A helical minibinder against an ASCH domain

A surface that mixes exposed hydrocarbon with open backbone sets a binder two chemical tasks. It must cover the nonpolar side chains, and it must offer new partners to the polar groups that it takes out of water. The site considered here, on an ASCH domain-containing protein from Candidatus Berkelbacteria, is of this kind: a long loop runs beside strands bearing aliphatic and aromatic residues, with basic side chains nearby. No binding was measured, and all structures and effects described come from a predictive model.

The target sequence is: MARKHLAVFVKGMAEKILSGVKSVEVRLSLHEVLPYKKVSKDDIIFLKISGGKIIGRVSVDNVLYYENLDKETVLNIQKEYNQEVSMDESFWQSKYSAKFATIIFLKKPTKFLASLVFRKTDRRPWVIIEEEGHRVDE

The starting binder, 85 residues long, is: QERRRRRRDREERREERILDIKQNLIEAIQLLLQLFAQQHSHGFSDSDYAEFLSQAAEIFHEFYAAVERELEEDDDDEEEEEEEQ

Folding the sequences together gives this model.
Amino acid sequence: MARKHLAVFVKGMAEKILSGVKSVEVRLSLHEVLPYKKVSKDDIIFLKISGGKIIGRVSVDNVLYYENLDKETVLNIQKEYNQEVSMDESFWQSKYSAKFATIIFLKKPTKFLASLVFRKTDRRPWVIIEEEGHRVDE
Amino acid sequence: QERRRRRRDREERREERILDIKQNLIEAIQLLLQLFAQQHSHGFSDSDYAEFLSQAAEIFHEFYAAVERELEEDDDDEEEEEEEQ
């Protein structure tokens, strides 16, 4: 069953996803935190601007995971994917010490007609939207 | 006749655009409800309820506005052709 995610983006990046300019999302971390190992093909990612509104969503086409990263591997990820990730050099430099990566290939960006105001109290930049009751009722 | 085919094609495109608008609205409402329920799983205050209702109303307002725009864009062609047929 496809999962739904709410992910926070720095200003400009969610818009680039909706326009198709940004077709790959990368999340790098020192520890095993979301979305590492929790994203699958056909999942839906809702796009929230940091300090702003939820402006749409995008679907997952494919996902790759890395663990035990070193700086050389982070640089290779940057070289291979940054045209589609569309982040600046300072972003990558801030991630040289990361140990885990989730590389998400995106498809079917869809803008909401009405951007949603939602006062998110969870401070994590990525959350899974849980469905209540996992049993299938007839 | 070609006029009937053009009218039918136009109505089909309008219906598709209205369906897309409806699906967009439904997804936005579902997301808002899921997020609100997850964040307030311990209970809702009166101000939490008001916040949800305010946001839902804005979504419905955008829905009506979008549908109205679709209906207006298609109106002008039918006035003149009805008198022929």

The binder meets the site with two helices. On the first, L31 and L35 face nonpolar residues of the target's strands and loop, E27 forms a salt bridge with target R57, and N24, Q38 and Q39 make hydrogen bonds to the target's backbone. On the second, Q55, I59 and E62 lie along the loop between target A114 and V117. Each candidate is made from the best design so far, called the parent, and is compared with it.

The model's output for L35A is greatly impaired binding to the target. In the parent, this leucine of the first helix rests against target L6, F118 and I129, bridging the strands and the loop. With alanine, the binder cannot be placed on the target with confidence. A methyl group is probably too short to fill the space among these nonpolar side chains. The starting design remains the parent.

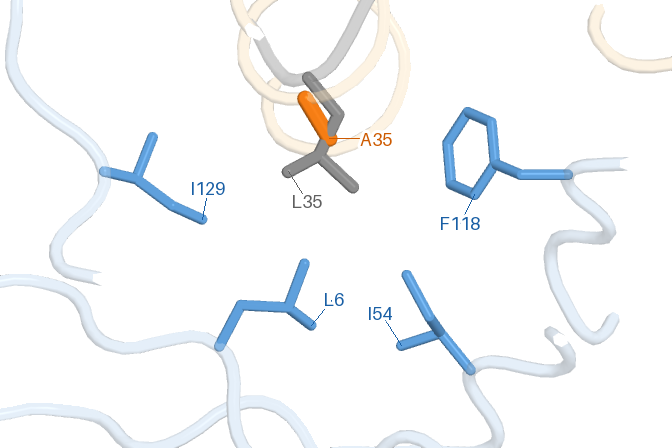
Binder replacement L35A, with the old side chain in gray, the new one in orange, and target L6, I54, F118 and I129 in blue. Each close-up shows one of several predicted models, with close polar atoms joined by dashes; only those that persist from model to model count as bonds in the text.

Introducing I21H/E58N into the binder increases its predicted affinity. On the first helix, histidine lies against target L113, as isoleucine did. On the second, E58 had no lasting contact, and the asparagine only grazes target A114. Elsewhere, binder A66 gains contact with target L113, while binder E27 loses contact with target F112. The helices may settle more favorably around L113, but the gain cannot be assigned to either replacement. Both are carried forward in the new parent.

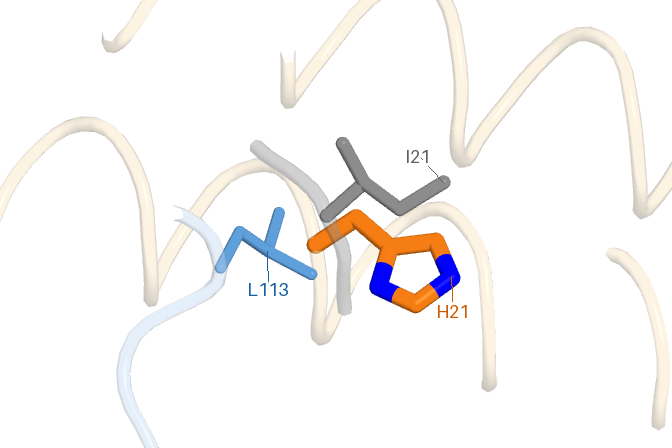
Binder replacement I21H beside target L113.

Bearing R7G, the binder is predicted to bind with essentially unchanged strength. Position 7 lies early in the first helix, where neither residue makes a persistent contact with the target. Glycine generally destabilizes a helix, but any such cost does not show this far from the interface. The parent is retained.

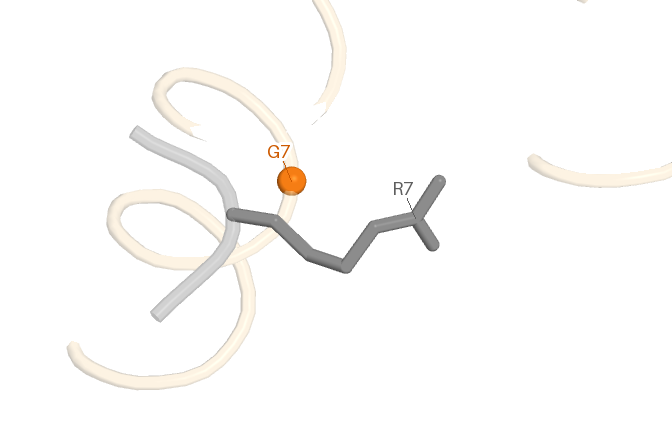
Binder replacement R7G, with no target residue near enough to be drawn.

In the modelled complex, L35R is a strongly affinity-reducing change. The leucine's contacts with target L6, F118 and I129 give way to a complex with no reliable geometry. Arginine has ample length, but it ends in a charged group that is costly to remove from water. Read alongside the alanine result, this suggests that the position needs bulk that is also nonpolar. The replacement is dropped.

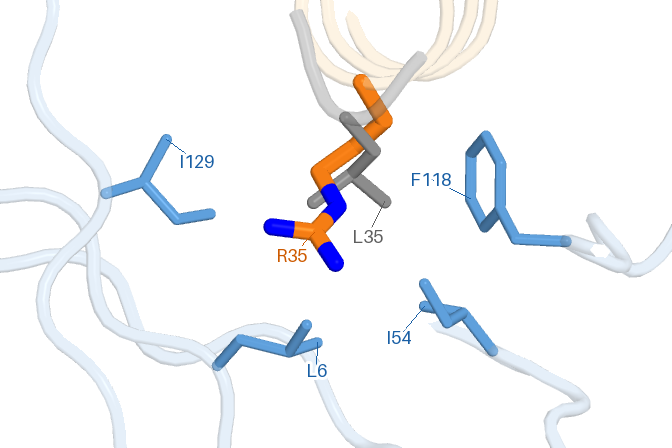
Binder replacement L35R among target L6, I54, F118 and I129.

For E62Q, the model reports practically unaltered binding. The parent's glutamate, on the second helix, lies against target L113 and A114, and glutamine does the same. The two side chains are nearly identical in shape, so this contact appears to have no need of the charge. The parent keeps E62.

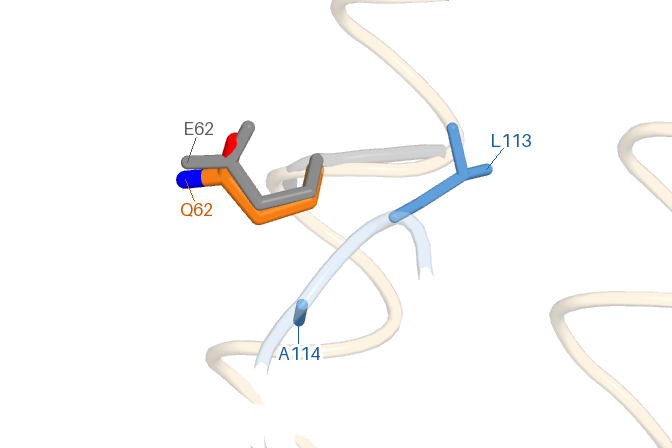
Binder replacement E62Q next to target L113 and A114.

Introducing A28T/F44A leaves the predicted affinity about where it was. Threonine in the first helix preserves the alanine's contact with target F112, and position 44, in a binder loop, stays clear of the target with either residue. Elsewhere, binder L35 loses contact with target I129, binder F36 loses contact with target F118, and binder Q38 gives up its hydrogen bond to the backbone of target E130. The contacts do not explain why these losses cost so little. Neither replacement is kept.

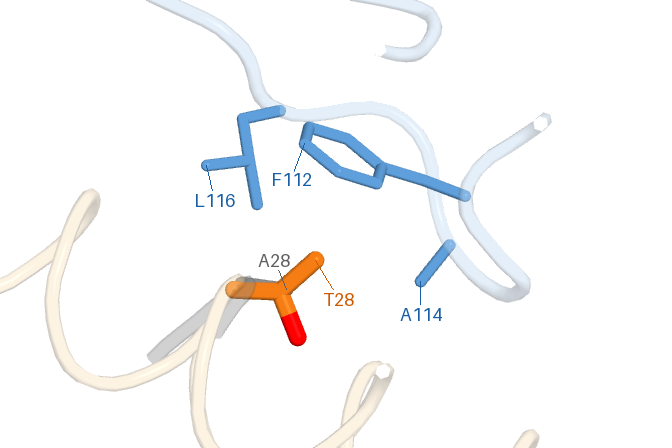
Binder replacement A28T near target F112, A114 and L116.

With K22R, the binder is expected to bind about as strongly as the parent. One basic side chain replaces another in the first helix, and neither engages the target. A hydrogen bond appears between binder Q34 and target E131, but it brings no evident benefit, perhaps because water serves such polar groups equally well. The parent stands.

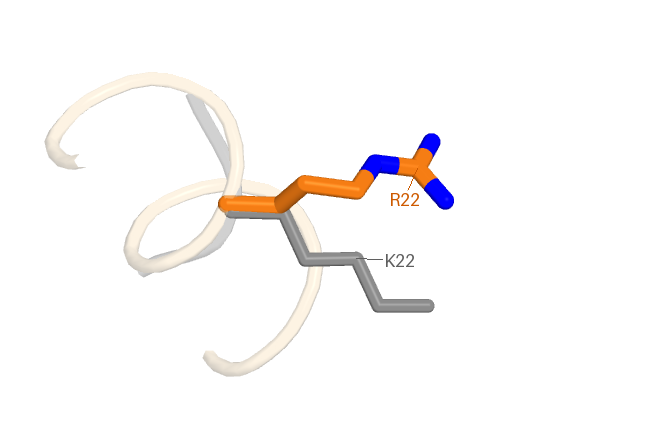
Binder replacement K22R, with no target residue within drawing range.

The L35T/E51V variant sharply reduces the computed affinity. In the parent, L35 touches target L6, F118 and I129, while E51 on the second helix forms a salt bridge with target R119. The candidate has no dependable binding mode. Threonine is shorter and more polar than leucine, and valine cannot pair with a charge. The earlier results at position 35 make threonine a plausible cause, although the two effects are not separated here. Both replacements are discarded.

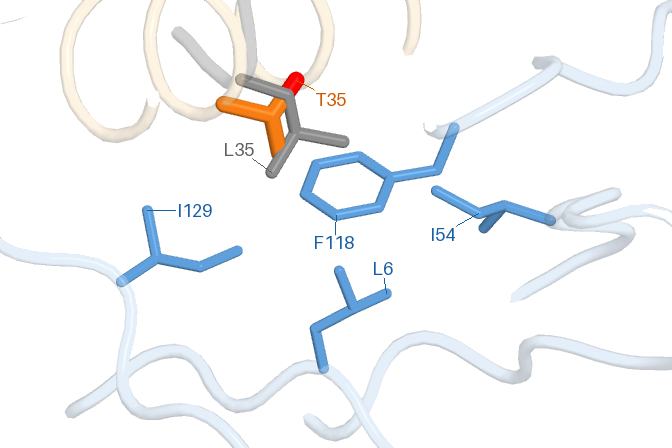
Binder replacement L35T amid target L6, I54, F118 and I129.

The prediction for L25A is improved binding. Neither leucine nor alanine at this position in the first helix has a steady contact with the target, but binder A28, one turn along, now reaches target L116 as well as F112. The effect therefore seems to be indirect: removing a bulky side chain may let the helix sit closer to the target's loop. L25A joins I21H/E58N in the new parent.

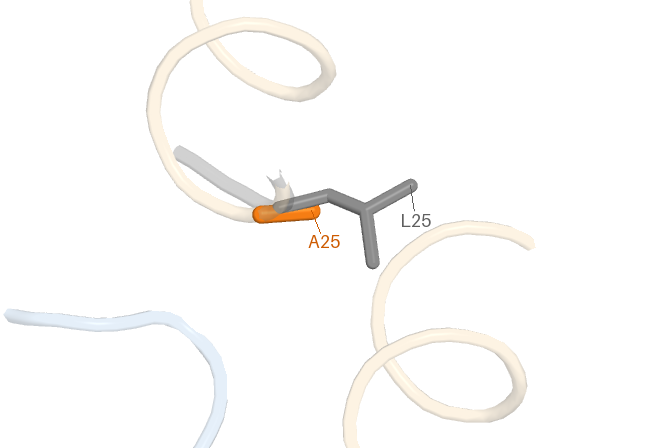
Binder replacement L25A, with no target residue close enough to appear.

Putting Q34I/H42D into the binder leaves its modelled affinity much the same. Isoleucine in the first helix leans on target I129, just as glutamine did, and the loop residue at position 42 has no regular target contact as either histidine or aspartate. The added hydrocarbon finds no new partner, and the pair is not adopted.

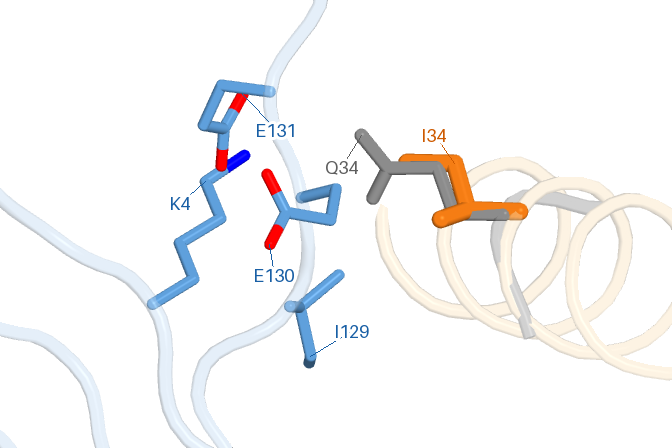
Binder replacement Q34I near target K4, I129, E130 and E131.

Bearing L35A/E62Q, the binder is predicted to bind far less strongly. Glutamine again preserves the contacts of position 62 with target L113 and A114. Alanine at 35 still touches target F118 but falls short of L6 and I129, and neighboring binder F36 loses its contact with F118. On earlier parents, E62Q alone was neutral and L35A alone was severely damaging, so the alanine very likely accounts for the loss. The parent is unchanged.

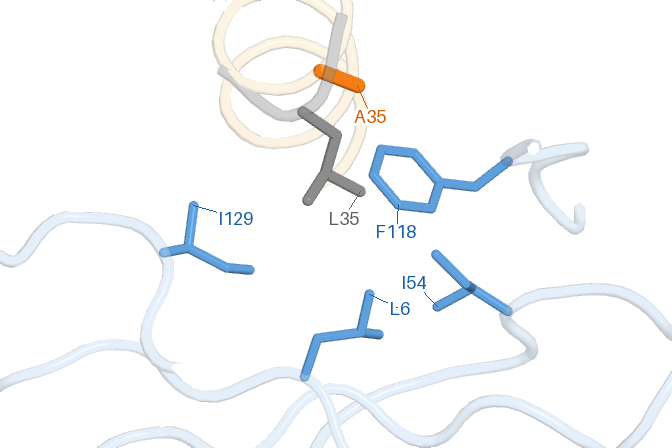
Binder replacement L35A facing target L6, I54, F118 and I129.

In the predicted complex, Q38R is roughly an affinity-neutral change. The parent's glutamine, late in the first helix, makes a hydrogen bond to the backbone of target E130. Arginine loses that bond and brings its positive charge close to that of target R124. Both changes look unfavorable, so their small effect suggests a position at the rim of the interface, where water can replace the bond and screen the charges. Q38 stays.

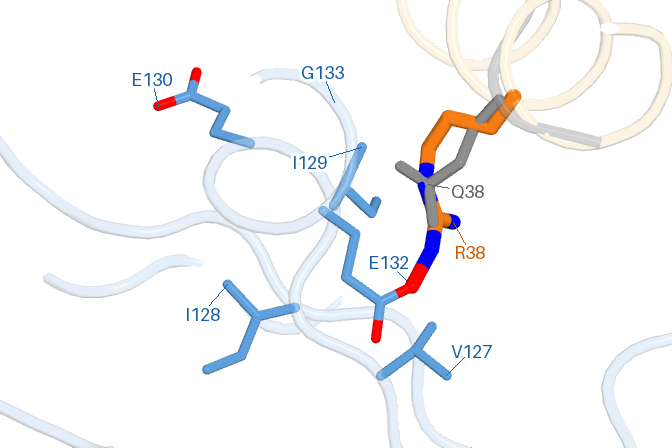
Binder replacement Q38R alongside target V127, I128, I129 and E130.

The model's output for Q39L/E51K is impaired binding. In the parent, Q39 on the first helix lies against target F118 and T121 and makes hydrogen bonds to the backbone of R119 and T121 and to the T121 side chain. Leucine, which has no amide, keeps only the F118 contact. Lysine at 51 forfeits the salt bridge with target R119 and finds no other partner. Binder A28 also loses target L116, and binder L35 loses target L6 and I129. The polar links may help keep the nonpolar surfaces seated, though the share due to each replacement is unknown. Neither is carried forward.

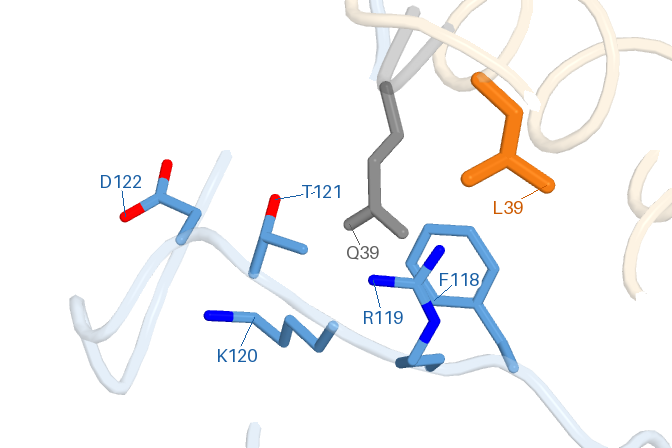
Binder replacement Q39L beside the target loop from F118 to D122.

Introducing Q34I by itself leaves the expected affinity essentially unchanged. Isoleucine once more takes over the glutamine's contact with target I129. This agrees with the Q34I/H42D candidate and suggests that the hydrocarbon portion of glutamine already supplies what the contact needs. The parent keeps Q34.

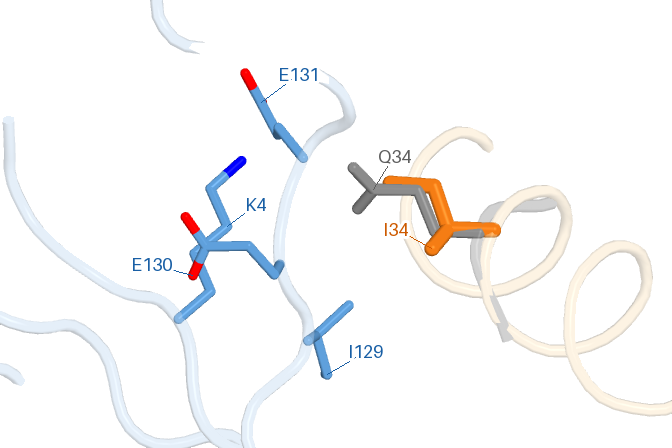
Binder replacement Q34I with target K4, I129, E130 and E131 around it.

With Q1S, the binder's predicted binding strength is about the same. This is an exchange of polar residues at the amino terminus, where neither holds a contact with the target. It is not retained.

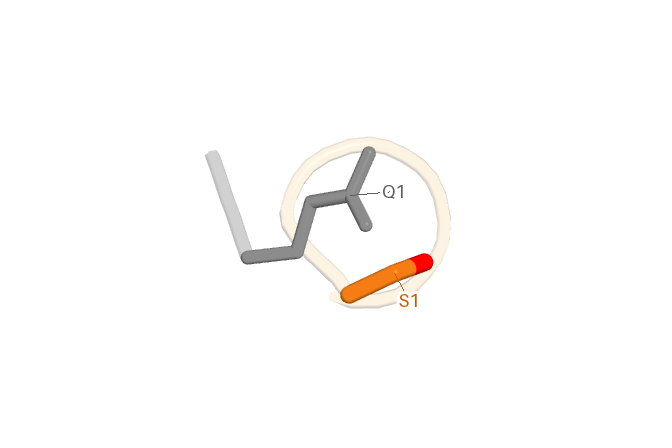
Binder replacement Q1S, with no target residue near enough to be shown.

For the modelled complex, E27D/L31K is a strongly affinity-reducing change. Both positions lie on the first helix. In the parent, E27 rests against target F46 and pairs with target R57, while L31 sits among target F46, I54, F112 and L116. The model finds no trustworthy placement for the candidate. Lysine would bring a charge into a nonpolar cluster, and aspartate, shorter than glutamate by one methylene, may reach R57 less well. Either or both could be responsible, and the parent is retained.

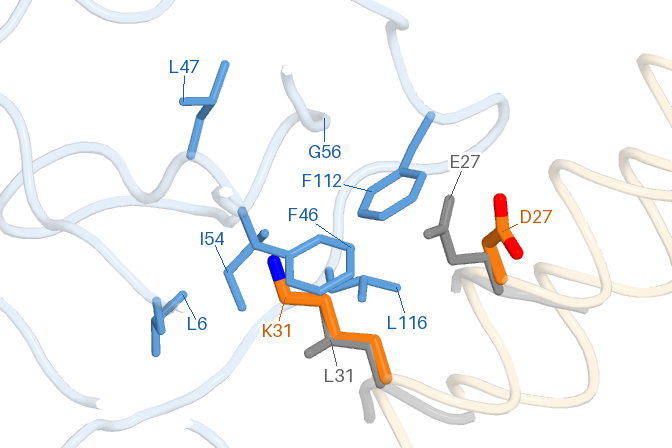
Binder replacements E27D/L31K laid onto the parent's pose, near target residues including F46, I54, F112 and L116.

The best design overall is the starting binder with I21H/L25A/E58N. It is predicted to bind far better than the start, and its interface is modelled with confidence.

Its sequence is: QERRRRRRDREERREERILDHKQNAIEAIQLLLQLFAQQHSHGFSDSDYAEFLSQAANIFHEFYAAVERELEEDDDDEEEEEEEQ

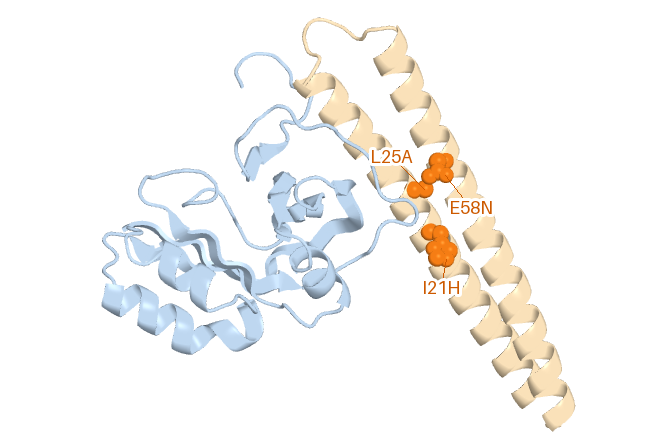
The whole final complex, with the target in pale blue, the binder in pale orange and the side chains that differ from the start as orange spheres.

The predictions favor a binder that covers this target's nonpolar patch with leucines on one face of a helix. The evidence is clearest at binder position 35, which needs a large nonpolar side chain to span target L6, F118 and I129. Short or charged residues are to be avoided there. Binder L31 appears to do similar work against target F46, I54, F112 and L116, although it was changed only together with E27.

Around this core, the favored design keeps polar groups matched to the target: binder E27 and E51 opposite target R57 and R119, and the amides of binder N24, Q39 and Q55 along the loop backbone. The support here is less direct, since E27, Q39 and E51 were replaced only in paired changes and N24 and Q55 were never varied. The predictions also favor a small residue at binder position 25 and the combination of H21 with N58, which accompany added contact with target L116 and L113, respectively. Binder positions 34, 38 and 62 tolerate the replacements tried, and changes far from the site bring no predicted gain.